# Reshaping a minibinder for a transglutaminase-like protease

Our target was a transglutaminase-like putative cysteine protease from Flavobacteriaceae, possibly a single domain of the full protein.

Here is its sequence: MPTEFAITYSTQNEYESLVNGAFWQFLIIPEENDTQQLLDWEMKSNIQLDQNESVNGLGFKSIHAHTKEKFTKADFKASFRVQKKSSNPFDFIPNQNWQADLEEIQSIAFRTVNEIFLRKTRFTELPSDFTTIFPFNANKNVFENLMALNHWVFVHLFFKVGVTHVDTPLQEIIEKRHGVCQDFTHLFLAIARANHIPARYVSGYLHQGNGYFGDSQMHAWAEAYVPQAGWVGFDPTNDILVANDHIKICHGLDYSDCSPLKGVVYSSGGNKTSHSIEVRSSQQ

And here is the 64-residue minibinder we started from: MRLMTDEERAAAEAMIAEHPDNYEINGPFGVYEVYDDEETGLYVVIDEDGDFYEANQDEIFDLF

Backbone model:
Amino acid sequence: MPTEFAITYSTQNEYESLVNGAFWQFLIIPEENDTQQLLDWEMKSNIQLDQNESVNGLGFKSIHAHTKEKFTKADFKASFRVQKKSSNPFDFIPNQNWQADLEEIQSIAFRTVNEIFLRKTRFTELPSDFTTIFPFNANKNVFENLMALNHWVFVHLFFKVGVTHVDTPLQEIIEKRHGVCQDFTHLFLAIARANHIPARYVSGYLHQGNGYFGDSQMHAWAEAYVPQAGWVGFDPTNDILVANDHIKICHGLDYSDCSPLKGVVYSSGGNKTSHSIEVRSSQQ
Amino acid sequence: MRLMTDEERAAAEAMIAEHPDNYEINGPFGVYEVYDDEETGLYVVIDEDGDFYEANQDEIFDLF
């Protein structure tokens, strides 16, 4: 049975000095795919904007916003209605073992199509001291190893806001063992890719009220290619597989492809900015 | 984006000297300085090599 979600994305941006114009790119519109249907949406602001919907280089919808007006506060509120179809990530017949799975994913044809999601990025390259931090078990198939990885990341890191930032290097995440959904996801990707499993960073919304970590902010999780199943979502922040409570916006190589908001402002001198972000979701 | 002629570049340099505020975009292809050109209604974009370009609004979003 389909479920309807109402999602609100709000951000408040306050500048110490007058801003004489700005460009913003939002990557917040839910993807339309086999399990998600976008019913409607709108975005409002306290500033008069020149606003257009666009499509980025990875094929995901974006909002381009520009103003030449002067302001010290820029508040944005976007609302989305999304219909979600039921899905079961266990509904497939897996190959018997790791070797059978490798035969599928090591072919030249497969790697040519999926090569970009095997690439190490500055946020997803394991430091040299940690290349075997989680060794895959050759007696298990890809899906079993990825579930074990998901659980391992969940128990290895401790969810804590305010201790990392968007540029925190992976080595620091591994050593300090604290972070938010971005950090959990980057560690998952780094290990999966080091074991030759195509994996990608996913940004989205997580339905509130079920005790999940990260459900009041933009959420992030991993998708990894599982032989016989395709791309399967893994949420290491919450130690679950992605199903009906996760609403996908986009995917990419790492956070840099999925930042919900990129903005530049036209202002003189050191213009200190404070930002706040709130996400709310409800089942209709 | 279109590479500026020497005459266009000279005019842009004069404009920037009088109004040096800009947008600074740190994108996947490098760092760009972007200036409003009120006479044309377009933008002056300077790349890391110091080359000057004319750009419209949509082209600015390509730099993100």
């Amino acid at each position: 049975m389909p479920t309807e979600f109402a999602i609100t994305y709000s951000t408040q941006n306050e500048y110490e000095s007058l801003v004489n114009g700005a460009f913003w790119q939002f990557l917040i519109i839910p993807e339309e795919n086999d399990t998600q249907q976008l019913l409607d949406w709108e975005m409002k602001s306290n500033i008069q904007l020149d606003q257009n919907e666009s499509v980025n280089g990875l094929g995901f919808k974006s909002i381009h916003a520009h103003t030449k007006e002067k302001f010290t506060k820029a508040d944005f509120k976007a609302s989305f209605r999304v219909q979600k179809k039921s899905s079961n990530p266990f509904d497939f017949i897996p190959n018997q073992n790791w070797q059978a799975d490798l035969e599928e994913i090591q072919s030249i044809a497969f790697r040519t199509v999926n090569e970009i999601f095997l690439r190490k990025t500055r946020f997803t390259e394991l430091p040299s001291d940690f290349t075997t931090i989680f060794p895959f078990n050759a007696n298990k198939n890809v899906f079993e190893n990825l579930m074990a990885l998901n659980h391992w990341v969940f128990v290895h890191l401790f969810f804590k806001v305010g201790v990392t930032h968007v540029d925190t290097p992976l080595q620091e995440i591994i050593e300090k063992r604290h972070g938010v959904c971005q950090d959990f996801t980057h560690l998952f990707l780094a290990i999966a890719r080091a074991n030759h499993i195509p994996a990608r960073y996913v940004s989205g919304y997580l339905h509130q009220g079920n005790g999940y970590f990260g459900d009041s902010q933009m959420h992030a999780w991993a998708e990894a290619y599982v032989p016989q199943a395709g791309w399967v979502g893994f949420d290491p922040t919450n130690d679950i597989l992605v199903a009906n409570d996760h609403i996908k916006i986009c995917h990419g190589l790492d956070y840099s492809d999925c930042s919900p908001l990129k903005g530049v402002v036209y202002s003189s001198g050191g213009n200190k900015t404070s930002h706040s972000i709130e996400v709310r979701s409800s089942q209709q | 984006m279109r590479l500026m002629t020497d005459e266009e570049r000279a005019a842009a340099e004069a404009m920037i000297a009088e109004h040096p505020d800009n947008y600074e975009i740190n994108g996947p292809f490098g760092v760009y300085e972007v200036y409003d050109d009120e006479e044309t209604g377009l933008y002056v974009v300077i790349d890391e090599d110091g080359d000057f370009y004319e750009a419209n609004q949509d082209e600015i979003f390509d730099l993100f």

The site lay mostly on strands, with the target's hydrophobic F23, V264 and Y266 among polar residues such as Q25, H64 and H66. Every structure and effect you'll meet came from a structural model, so treat them as plausible predictions that no experiment has checked.

## 1. V34S

We began with V34S, in the binder's second strand, and it scored far below the starting design. The model could no longer place the binder reliably. V34 had made no steady contact with the target, so contacts didn't explain this. Valine suits strands, and serine may have unsettled the fold in this sequence.

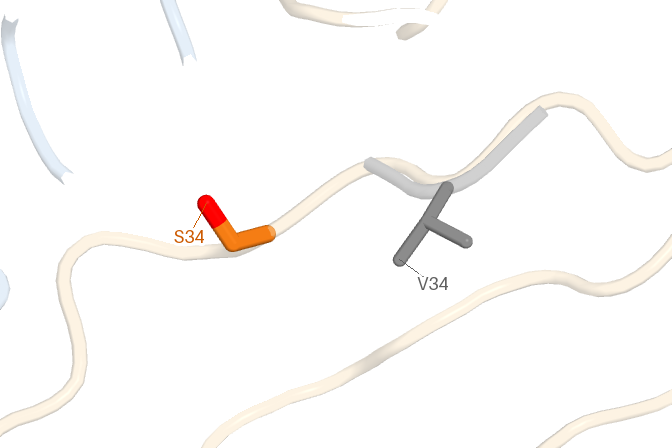
V34S laid onto the earlier pose, with the old side chain gray, the new one orange, and no target residues (blue in other close-ups) near enough to draw. These views use one predicted model apiece and draw its polar contacts as dashes; the text follows the consensus of the predictions, so the two can differ.

## 2. Y23F

With Y23F, in the first strand, predicted binding was weaker than at the start. The tyrosine had rested against the target's G21, A22, F23 and V264 through Y266. Phenylalanine, lacking only the hydroxyl, lost G21 and A22. The binder's D21 also lost a backbone hydrogen bond to target Y266, although its Q57 gained a bond to target H66. Perhaps the ring kept tyrosine's bulk with fewer of its benefits.

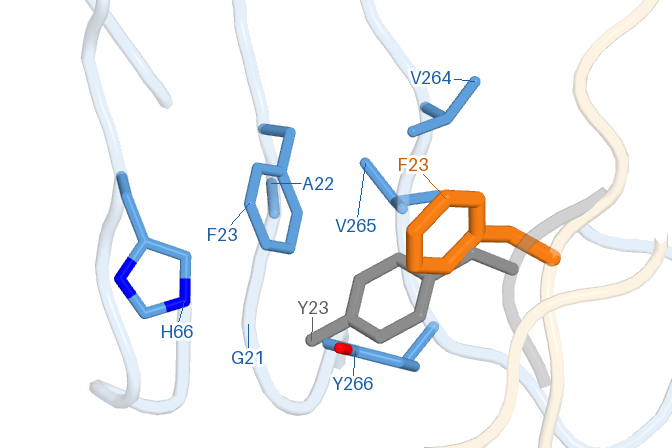
Y23F with target residues G21, A22, F23, H66 and V264 through Y266.

## 3. I25H and F61Q

Next came I25H, in the first strand, with F61Q, in the second helix. The pair scored far below the start, leaving no dependable binding pose. I25 had leaned on target V264, and F61 on target F23, H64 and A65. Both mutations made hydrophobic contacts more polar, a likely cost, but we couldn't divide the blame.

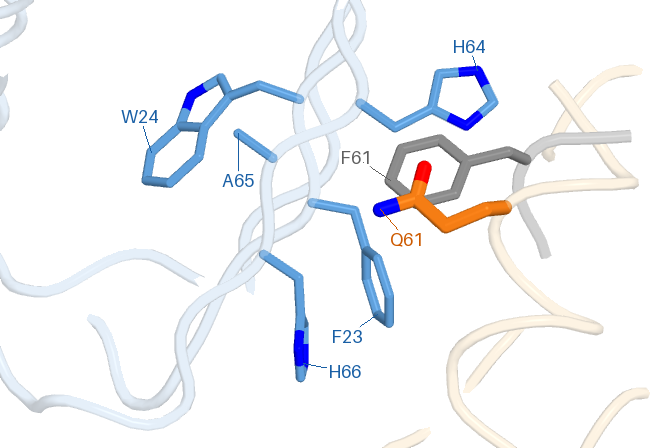
F61Q beside the target's F23, W24, H64, A65 and H66.

## 4. I60S

I60S, in the second helix, made predicted binding much weaker than the starting design's. Isoleucine had packed against target F23, and with serine the binder's placement became uncertain. A small polar side chain was probably poor cover for that aromatic ring.

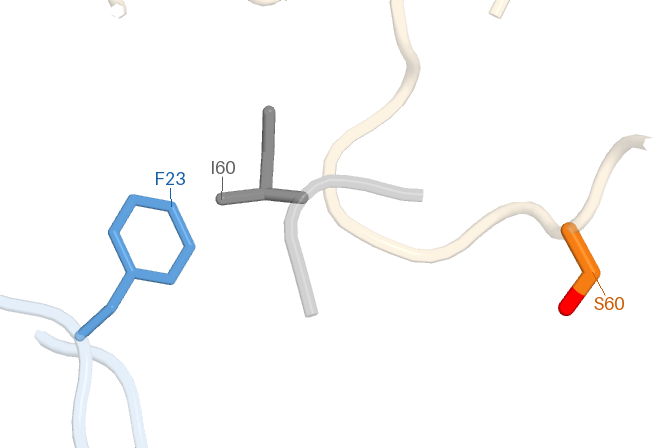
I60S overlaid on the earlier pose, next to target F23.

## 5. Y23A

Back in the first strand, Y23A scored above the start and became the best design so far. Of the tyrosine's target contacts, alanine kept only V264 and Y266. But look at the neighbors. The binder's D21 left target Y266 and hydrogen-bonded to N20 and the backbone of S268. Binder D36 settled against Y266, while binder Q57 lost its bond to target D50. Removing the ring may have let this edge seat more comfortably.

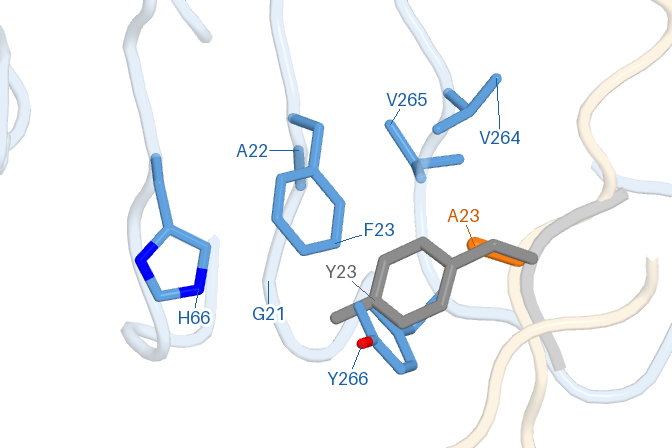
Y23A among target residues G21, A22, F23, H66 and V264 through Y266.

## 6. E24G

One residue along, E24G scored far below the Y23A design. The glutamate had only grazed target V264, so that contact hardly explained why no convincing pose remained. Glycine makes a backbone flexible, and it may have loosened the first strand.

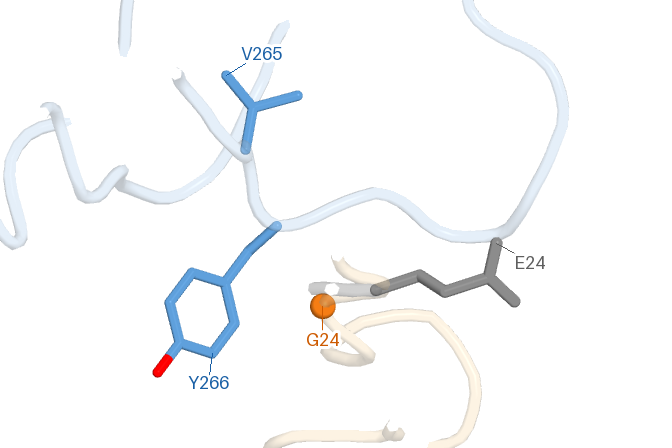
E24G on the earlier pose, with target V265 and Y266.

## 7. D21A and E24K

Combining D21A, in a loop, with E24K, in the first strand, gave weaker predicted binding than the best design so far. Alanine lost the aspartate's hydrogen bonds to target N20 and S268, while lysine brushed target V264 much as glutamate had. Also gone were binder N22's backbone bond with target S267 and binder D36's contact with target Y266. That pointed toward D21A, though the charge reversal could have contributed.

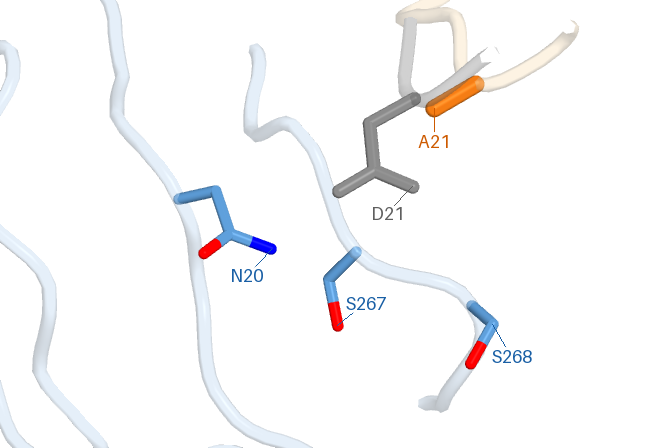
D21A with the target's N20, S267 and S268.

## 8. F61W

In the second helix, F61W scored below the Y23A design. Phenylalanine had touched target F23 and H64, and tryptophan added W24, Q25 and A65. So you can touch more of the target and still lose ground. The contacts gave no clear reason, though the double ring may have fitted awkwardly.

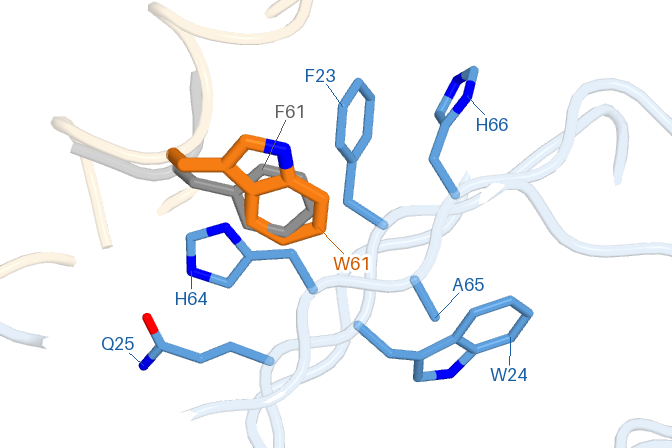
F61W against target residues F23, W24, Q25 and H64 through H66.

## 9. V34D

Predicted binding was far weaker with V34D than with Y23A alone, and the model found no trustworthy pose. Here the second-strand valine had lightly touched target F23 and Y266. Aspartate favors strands poorly and would have put a charge near those rings; either might have hurt.

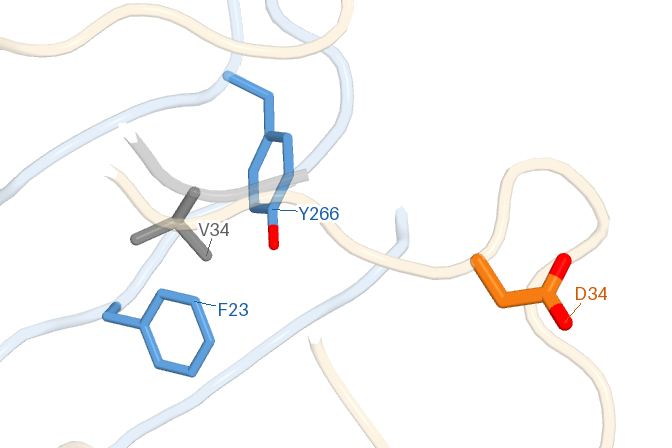
V34D superimposed on the earlier pose, near target F23 and Y266.

## 10. I60F

I60F, in the second helix, also scored far below the best design so far. Isoleucine's packing against target F23 gave way to an uncertain pose. Since both a small polar residue and a large aromatic one had fared badly, shape probably mattered here alongside hydrophobicity.

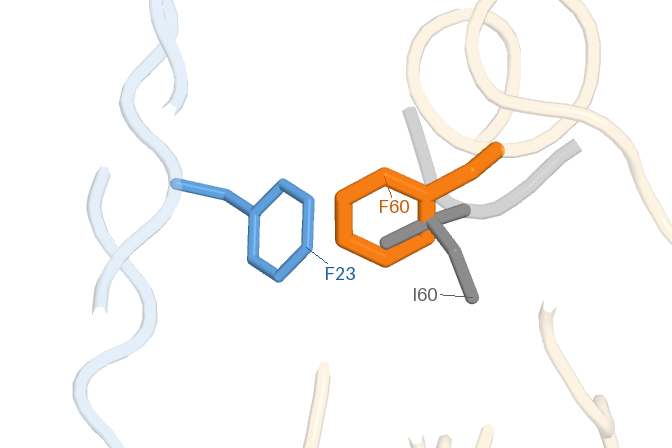
I60F beside the target's F23.

## 11. V34A

With V34A, the binder scored below the Y23A design. Alanine still skimmed target Y266 but no longer reached F23, and binder D36 came away from Y266. The penalty was milder than aspartate's, perhaps because alanine removed packing without adding charge.

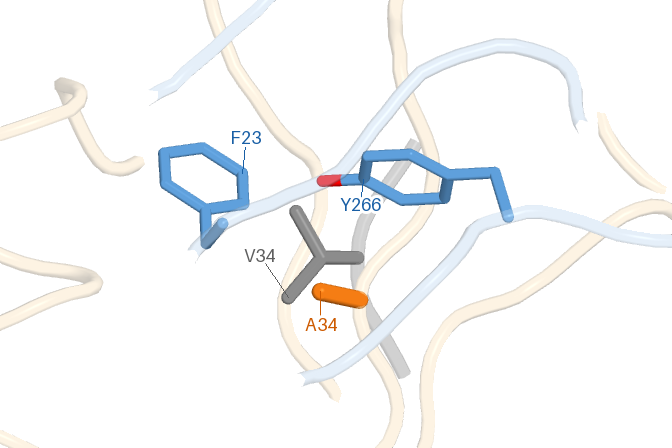
V34A with target F23 and Y266.

## 12. F64M

At the binder's last residue, F64M made predicted binding stronger, and it was carried forward with Y23A. Methionine kept contact with target F23, K262 and V264, traded Q25 for W24, and gained a backbone hydrogen bond to K262. Elsewhere, binder A23 reached target V265, while binder D21 let go of target S267 and S268. A flexible side chain may have helped the tail settle.

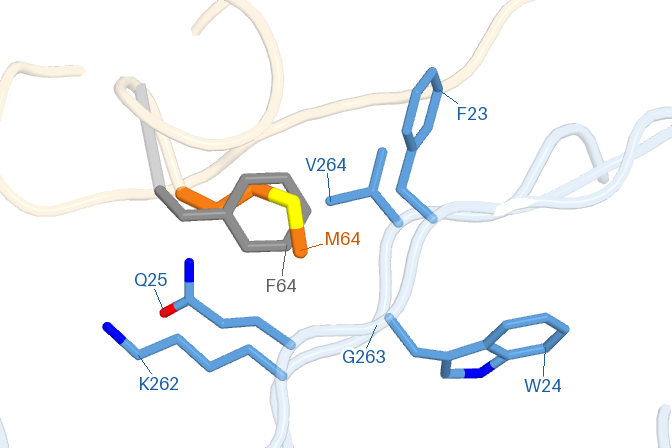
F64M amid the target's F23, W24, Q25 and K262 through V264.

## 13. N22M and Q57V

N22M, in the first strand, and Q57V, in the second helix, together scored above the best design so far, and both stayed. Methionine, like asparagine, only brushed target V265 through S267. Valine still lay against target H66, without glutamine's hydrogen bond. The binder's Y43 also lost its bond to H66, its D36 left target Y266, and its F61 reached target Q25. Nonpolar packing may have sufficed at H66, but neither mutation was tested alone.

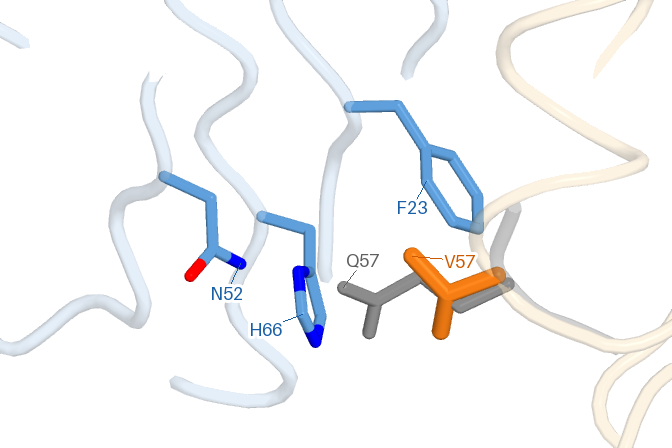
Q57V with target residues F23, N52 and H66.

## 14. V31S, V34S and F61Y

This trial combined V31S and V34S, in the second strand, with F61Y, in the second helix. Predicted binding was stronger than in trial 13, and all three were kept.

Position 31 had no steady target contact before or after. S34 packed against and hydrogen-bonded to target Y266, which valine had merely grazed. Y61 kept the ring's packing against target F23, H64 and A65, adding hydrogen bonds to H66 and the backbone of A65 and H66, plus a backbone bond to Q25. Binder D21 returned to target Y266 through S268, while binder A23 left V265.

Remember that V34S alone had scored far below the start. Its surroundings, now including A23, may have suited serine better, or the accompanying mutations may have outweighed a cost.

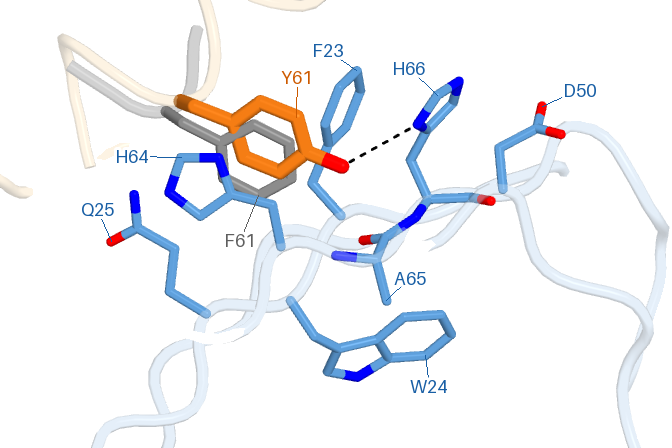
F61Y surrounded by target F23, W24, Q25, D50 and H64 through H66.

## What the predictions favored

The overall best design carried N22M, Y23A, V31S, V34S, Q57V, F61Y and F64M. It scored far above the start, with a confidently modelled interface.

Here is its sequence: MRLMTDEERAAAEAMIAEHPDMAEINGPFGSYESYDDEETGLYVVIDEDGDFYEANVDEIYDLM

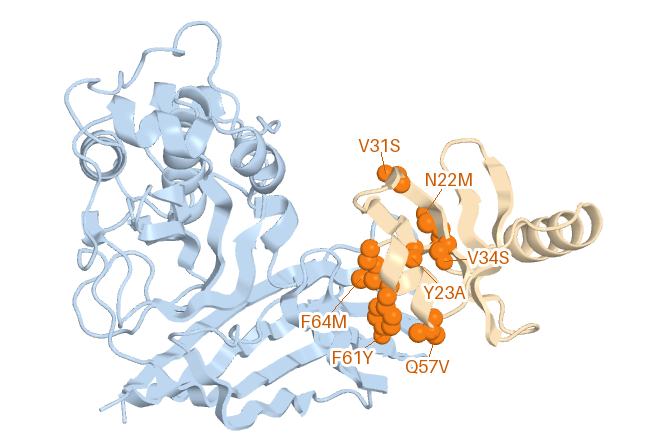
The final complex, with the target pale blue, the binder pale orange, and side chains that differ from the start as orange spheres.

So what did this target want? The predictions favored hydrophobic cover for its F23, supplied by the binder's Y43, V57, I60, Y61 and M64. They preferred isoleucine at 60 and flexible methionine at 64. Valine at 57 and a hydrogen-bonding tyrosine at 61 did well, though only tested alongside other mutations.

Along the target's V264 through S268, they favored a small alanine at binder position 23, with hydrophobic I25 and hydrogen-bonding D21 retained. The binder's M22 backbone paired with target S267, and its D36 formed a salt bridge with target K68. Serine at binder position 34 bonded to target Y266, but scored well only in combination.

The predictions argued against serine or phenylalanine at binder position 60, tryptophan at 61, phenylalanine at 23, glycine at 24, and aspartate or alanine at 34. They also disfavored pairing I25H with F61Q, or D21A with E24K.